Editing a minibinder against FliT

The target is the flagellar protein FliT from Chloroflexota, or possibly one domain of it.

Target sequence: MTDLGTLRQHQLLTRLLGLARRQGEALRQDRLDEFLALMDLREQIITELVAIERESPPANVLPLPTIKPTGADPDVRAALRGLVRSILEQDDANEQALRAQMGAVRDAVVQLDRGAVAGRGYAATLARPQAGSAVDRQC

Starting binder: VEEEEEDELEEREEEAEEAFSAALQFLKDRGDDPPAILKVLFISWIYLRGIAEFYRLLLLLLLRRRRA

Predicted starting complex, target first:
């Protein structure tokens, strides 16, 4: 009985780790839409994990052989914790990749807004000090 | 003006980054508690999804700015 809940948690965490790694691949391939689709799949897994914690309080409501992360076999607890650690490490790497890609895009947007692209604010915003007629460009 | 909107986006991103990093580190330090572990996974998911959605909005803004 408790094996079913622990097995389910292990399966869900294993899938979550796999999804997190696929998200890393998606970022390296510049596939943000795939990254977001994988977030939807992760949401389903997290929801199931939360539901297991809430609907099957193992310690004080259910029969003896319930899943108690602290009361479970230490090897099982270590395995679950290792999966969570790996997921968090992968998420940290994915965060860093997202931030790097966002930085580049944010800079591009800022440059366009400030008229760095050949736009209406480009040379005009610099015209006063650049007024070449004021320096040596005069006719 | 347009720069105000983009400046606020940049500032929000930086503040969110610092806050999320601090929260994640704090929860990792408490990570042996099963409820805390699940909360850390949930917070990480929320944060990453928020960053990625914001990134998608930045990409859409870039595309609109280039077409306009």
């Amino acid at each position: 009985m408790t094996d079913l809940g622990t097995l389910r948690q292990h399966q869900l965490l294993t899938r979550l780790l796999g999804l997190a790694r696929r998200q890393g691949e998606a970022l390296r391939q510049d596939r943000l839409d795939e990254f977001l689709a994988l977030m939807d799949l992760r949401e389903q897994i997290i929801t199931e994990l939360v539901a297991i914690e809430r609907e099957s309080p193992p310690a004080n409501v259910l029969p003896l052989p319930t899943i108690k992360p602290t009361g479970a076999d230490p090897d099982v607890r270590a395995a679950l914790r290792g999966l969570v650690r790996s997921i968090l490490e992968q998420d940290d790497a994915n965060e860093q990749a997202l931030r790097a890609q966002m930085g580049a895009v944010r800079d591009a947007v800022v440059q366009l807004d400030r008229g760095a692209v050949a736009g209406r604010g480009y040379a005009a915003t610099l015209a006063r000090p650049q007024a070449g007629s004021a320096v040596d460009r005069q006719c | 003006v347009e720069e105000e909107e983009e400046d606020e986006l940049e500032e929000r991103e930086e503040e969110a980054e610092e806050a999320f990093s601090a929260a994640l580190q704090f929860l990792k330090d408490r990570g042996d508690d099963p409820p805390a572990i699940l909360k850390v996974l949930f917070i990480s998911w929320i944060y990453l999804r928020g960053i990625a959605e914001f990134y998608r909005l930045l990409l859409l803004l870039l595309l609109r700015r280039r077409r306009a």

Every structure and outcome here comes from computation, and none from experiment.

True or false: changing the binder's L to M at position 38, Y to F at 55 and L to Y at 62 would favor binding. True, by prediction, and this variant becomes the incumbent. All three sit on the binder's second helix. Y62 extends its packing to target L112, which may outweigh M38 losing target E53 and F55 giving up a hydrogen bond to target Q101.

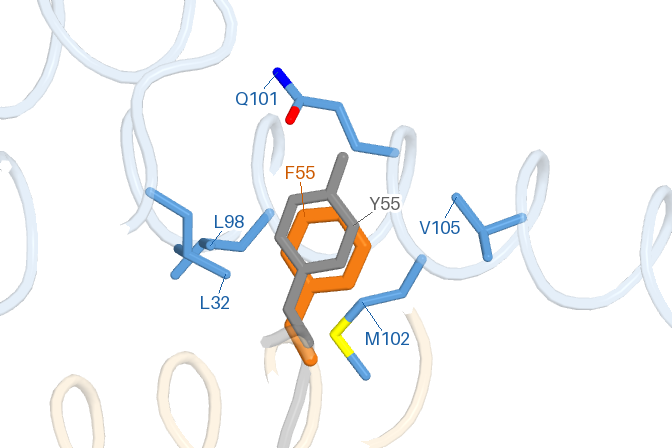
Y to F at position 55 beside target L32, Q101 and M102, with the old side chain gray, the new one orange and target residues blue. Here and below, any dashes link polar atoms that lie close in one sampled model; a bond that most other predictions lack is treated as absent in the text.

Does affinity rise or fall with F to W at position 20, Y to M at 47, L to F at 48 and R to V at 65? Predicted affinity falls sharply, with no reliable placement of the binder. M cannot reproduce Y47's hydrogen bonds to target E95 and R99, nor V the salt bridge to target D113. Either loss, or crowding by the larger rings, could contribute.

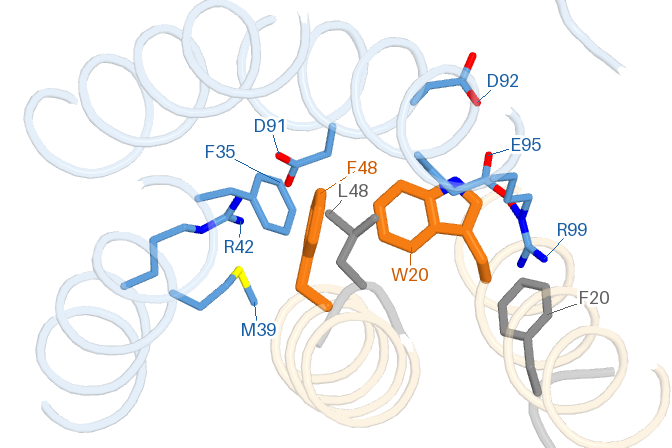
L to F at position 48 and F to W at 20, near target F35, D91 and E95.

V to S at position 1 and W to R at 45: good idea or bad? Bad; predicted binding drops. Position 1 makes no lasting contact. Binder R45 forms a salt bridge with target E43 but loses tryptophan's hydrogen bond to the backbone of target M39, while binder S44 loses its bond to target D91. Those losses may outweigh the new charge pair.

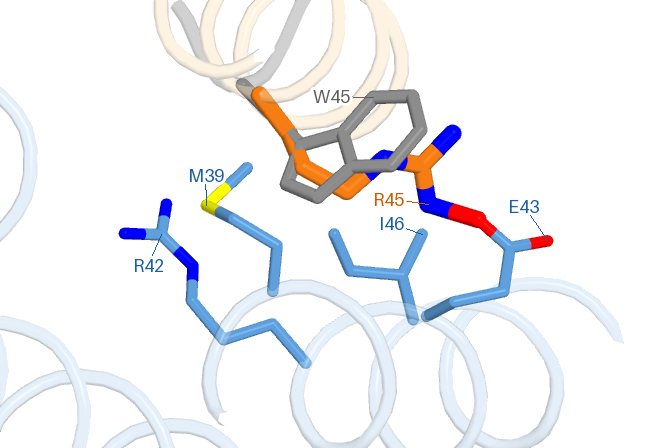
W to R at position 45, with target M39, E43 and I46.

Should E to T at position 13 and R to Y at 66 go forward? No; they seem to undermine predicted binding. Position 13 stays peripheral. Binder Y66 gains contacts with target V109, L112 and D113, but binder Y62 loses target A108 and L112, suggesting that the two rings compete for one patch.

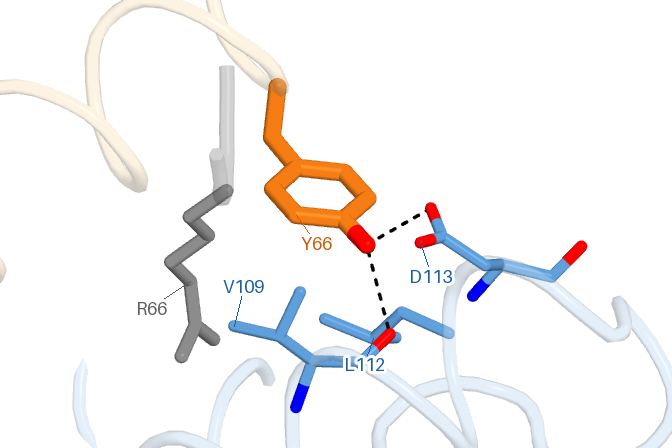
R to Y at position 66 near target V109, L112 and D113, with the old binder overlaid on the new pose.

True or false: L to F at position 27, P to M at 34 and M to I at 38 would favor binding. True in the model, making this the incumbent. F27, on the first helix, now reaches target V84 and L88. M34 meets target Q9 and E53, and I38 adds target V50 and E53 to its contact with L49. Broader packing plausibly explains the gain.

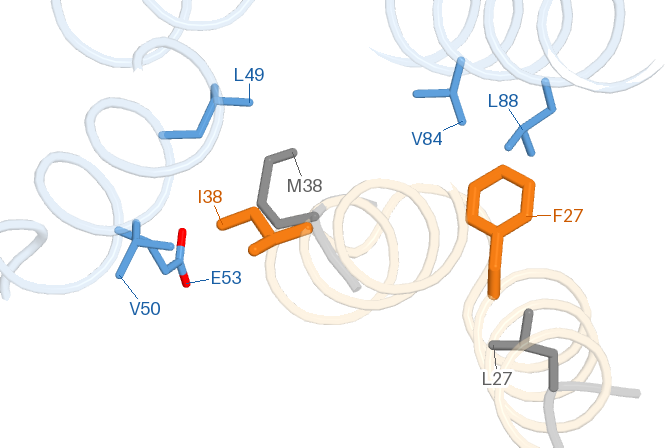
M to I at position 38 and L to F at 27, with target L49, V50, V84 and L88.

Does the variant with E to I at position 13 and R to K at 65 gain or lose affinity? It gains predicted affinity and takes over as incumbent. Binder K65 keeps the salt bridge to target D113 and adds packing against V109, perhaps compensating for the salt bridge that binder E13 had with target R99.

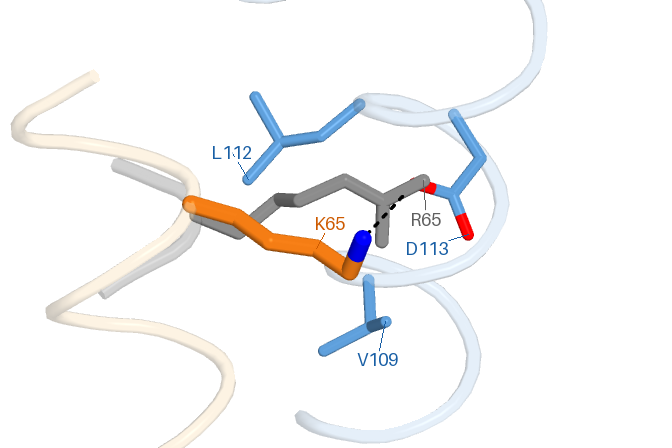
R to K at position 65, beside target V109, L112 and D113.

Is it a good idea to change R to H at position 56, Y to H at 62 and R to K at 66? No; modelled binding weakens. Binder H56 settles against target L32 and position 66 remains marginal, but H62 no longer reaches target L112. A smaller, more polar ring probably suits that hydrophobic patch less well.

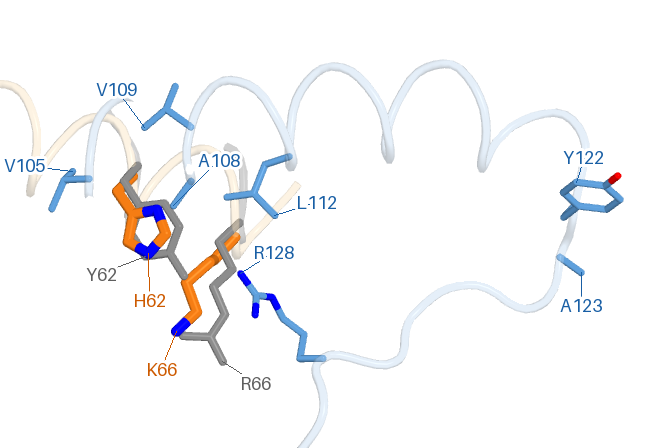
Y to H at position 62 and R to K at 66, near target V105, V109 and L112.

Should we adopt I to V at position 37, E to D at 53, F to G at 55 and L to K at 61? Optional; predicted binding barely moves, and the incumbent stays. Binder V37 still meets target V84, and D53 remains peripheral. G55 sheds most of the ring's packing and K61 only grazes target V109. New contacts from binder R49 and I51 may compensate.

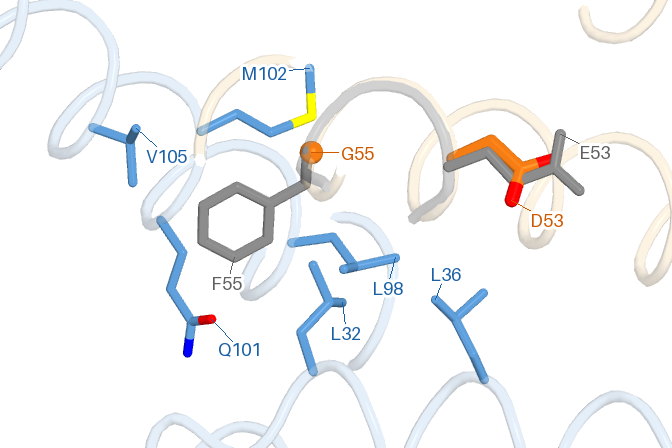
F to G at position 55 and E to D at 53, with target L32, L36 and M102.

True or false: I to Q at position 37, Y to F at 47 and I to L at 51 would favor binding. False; predicted binding is far worse, and no dependable pose emerges. Binder Q37 brings a polar group to a site facing target V84, F47 lacks the hydroxyl for bonding to target E95 and R99, and L51 reshapes a contact with target E95 and L98. Both variants replacing Y47 fare badly, though neither isolates it.

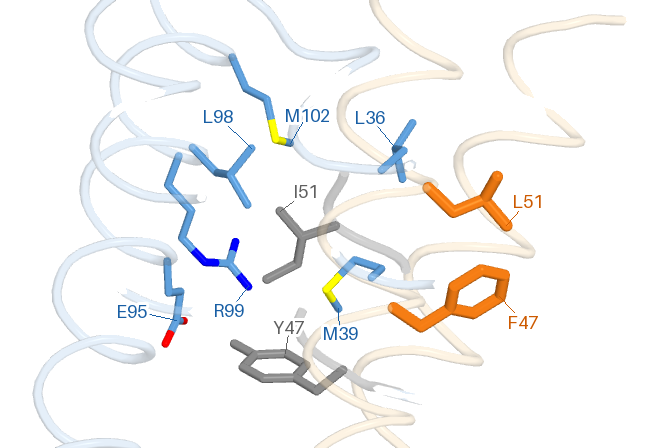
Y to F at position 47 and I to L at 51 near target E95, L98 and R99, with the variant overlaid on the earlier pose.

Is affinity gained or lost with L to I at position 48, A to E at 52 and F to Y at 55? Neither; predicted affinity is about level, so the incumbent remains. Binder I48 trades target D91 for F35 and M39, and E52 keeps alanine's hydrophobic neighbors despite its charge. Y55 restores the hydrogen bond to target Q101, without net benefit here.

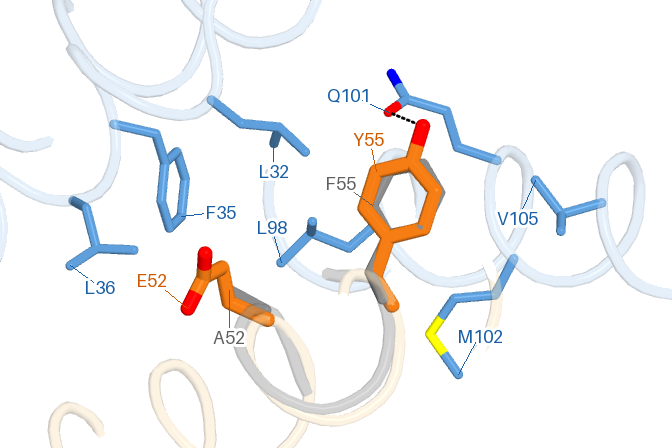
F to Y at position 55 and A to E at 52, with target F35, L36 and Q101.

I to D at position 13, D to F at 32 and R to L at 66: good idea or bad? Bad; computed binding declines. In the binder's loop, F32 packs against target L80 and R81 but forfeits the salt bridge to R77, possibly an anchor. The pose shifts and binder F27 leaves target V84 and L88, although L66 picks up target L112.

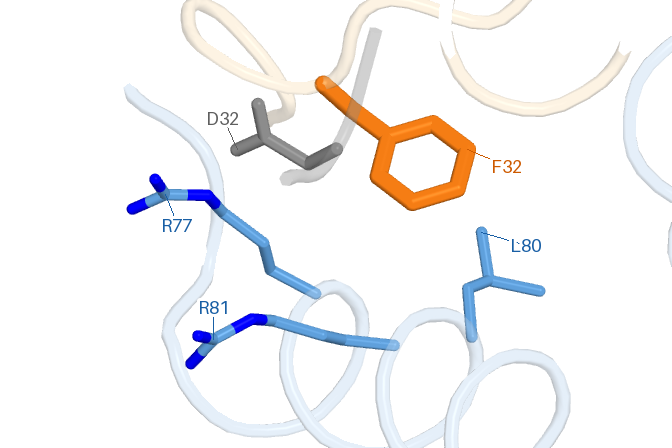
D to F at position 32, beside target R77, L80 and R81.

Do L to T at position 41 and F to Y at 54 belong in the next round? They are optional; predicted binding holds steady, and the incumbent is kept. The smaller binder T41 retains target L16 but loses I87, perhaps offset by binder I37 reaching target L13. Y54 meets target M102 as F54 did.

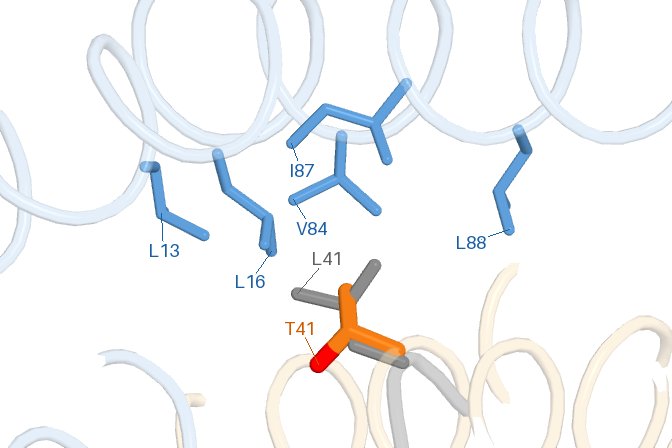
L to T at position 41, among target L13, L16 and I87.

True or false: G to P at position 31, F to R at 42, W to R at 45 and L to V at 61 would favor binding. True, as predicted, giving a new incumbent. Binder P31 packs against target R81, while V61 leaves target V109. Both new arginines form salt bridges with the acidic target E43. This time binder R45 preserves the hydrogen bond to target M39's backbone, so its value seems to depend on the accompanying edits.

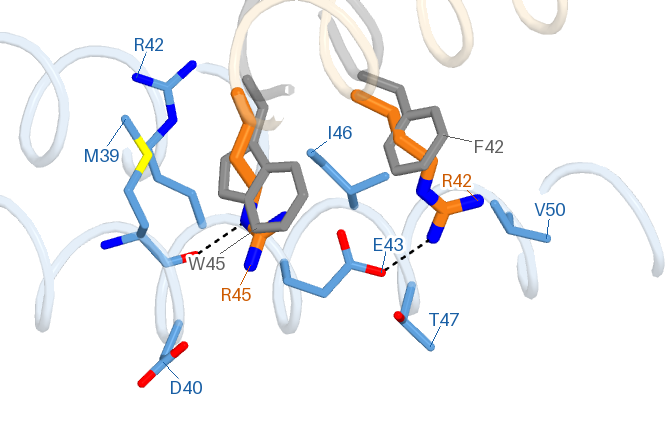
W to R at position 45 and F to R at 42, with target M39, E43 and I46.

Does affinity go up or down with F to V at position 55, L to S at 57 and L to R at 59? Neither; the prediction is much the same, and the incumbent stands. Binder V55 keeps only target L32 and M102, and S57 stays off the interface. R59 trades packing on target V105 for a salt bridge to D30 and a hydrogen bond to Q101, which may even things out.

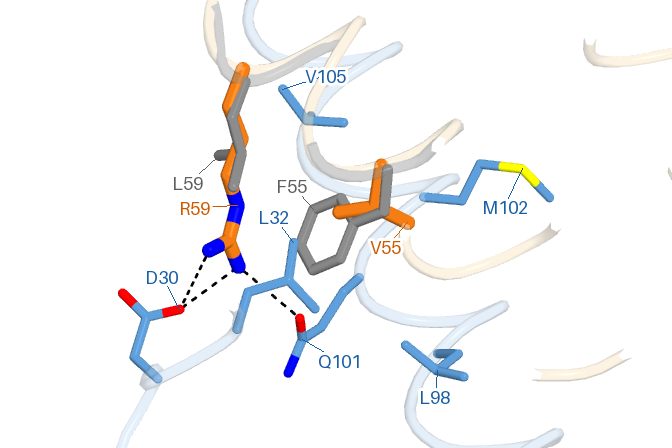
F to V at position 55 and L to R at 59, near target D30, L32 and Q101.

Good idea or bad: R to E at position 49, F to I at 55 and K to R at 65? Neither, really; expected binding hardly changes, nor does the incumbent. Binder E49 loses the salt bridge to target D40, I55 still covers target L32 and M102, and R65 keeps target D113. A new salt bridge from binder E17 to target R99 may restore the balance.

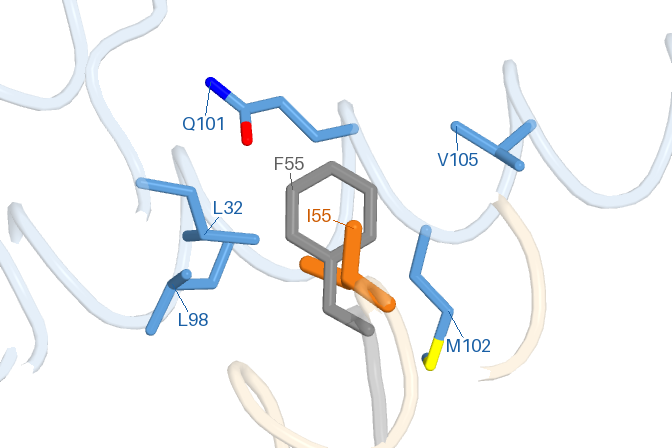
F to I at position 55, with target L32, L98 and M102.

Should D to V at position 32, R to Q at 45, F to W at 54 and Y to F at 62 be kept? No; predicted binding suffers greatly. Binder W54 and F62 keep their predecessors' contacts. However, V32 loses salt bridges to target R77 and R81, and binder positions 42 and 45 both lose theirs to target E43, making lost charge pairing the likelier cause.

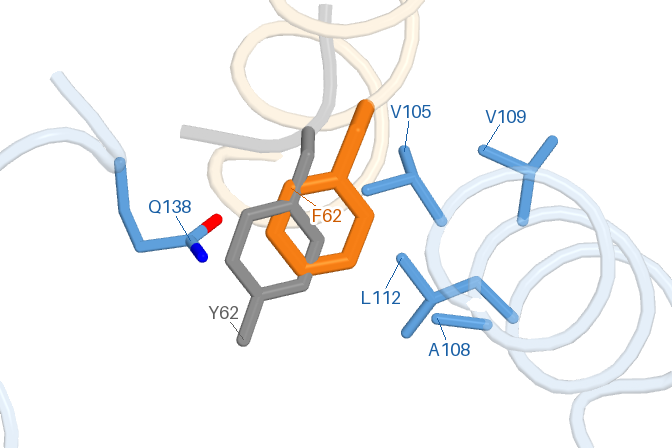
Y to F at position 62, beside target V105, A108, V109 and L112.

The best design is the variant that introduced binder P31, R42, R45 and V61, and its predicted binding is far better than the starting binder's.

Final binder: VEEEEEDELEERIEEAEEAFSAALQFFKDRPDDMPAIIKVLRISRIYLRGIAEFFRLLLLVYLRKRRA

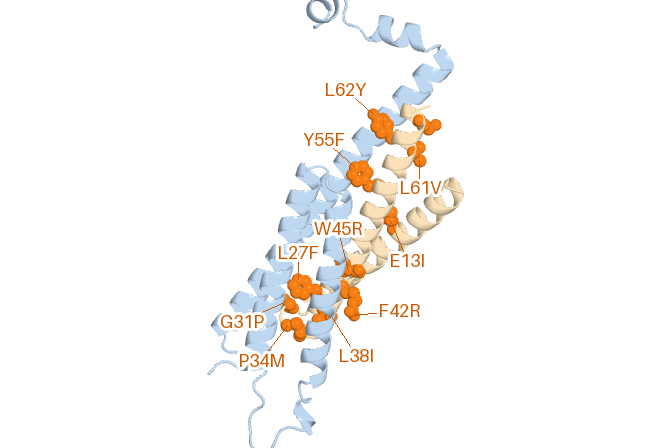
The final complex, with the target pale blue, the binder pale orange and side chains that differ from the start as orange spheres.

The predictions favor a long binder helix with hydrophobic packing and well-placed polar partners, though grouped edits leave individual contributions uncertain. Binder F27, I37, I38 and L41 cover the target surface around L16, L49, V84 and L88. Binder L48, I51 and A52 face target F35, M39, E95 and L98, while a large ring at 62 spans target V105 to L112. Position 55 is forgiving despite its many contacts.

The favored polar pairings are binder D32 with target R77 and R81, arginines at 42 and 45 with target E43, S44 with target D91, Y47 with target E95 and R99, and a positive side chain at 65 with target D113. The predictions argue against replacing Y47, removing the acid at 32, putting histidine at 62 or crowding Y62 with another ring at 66.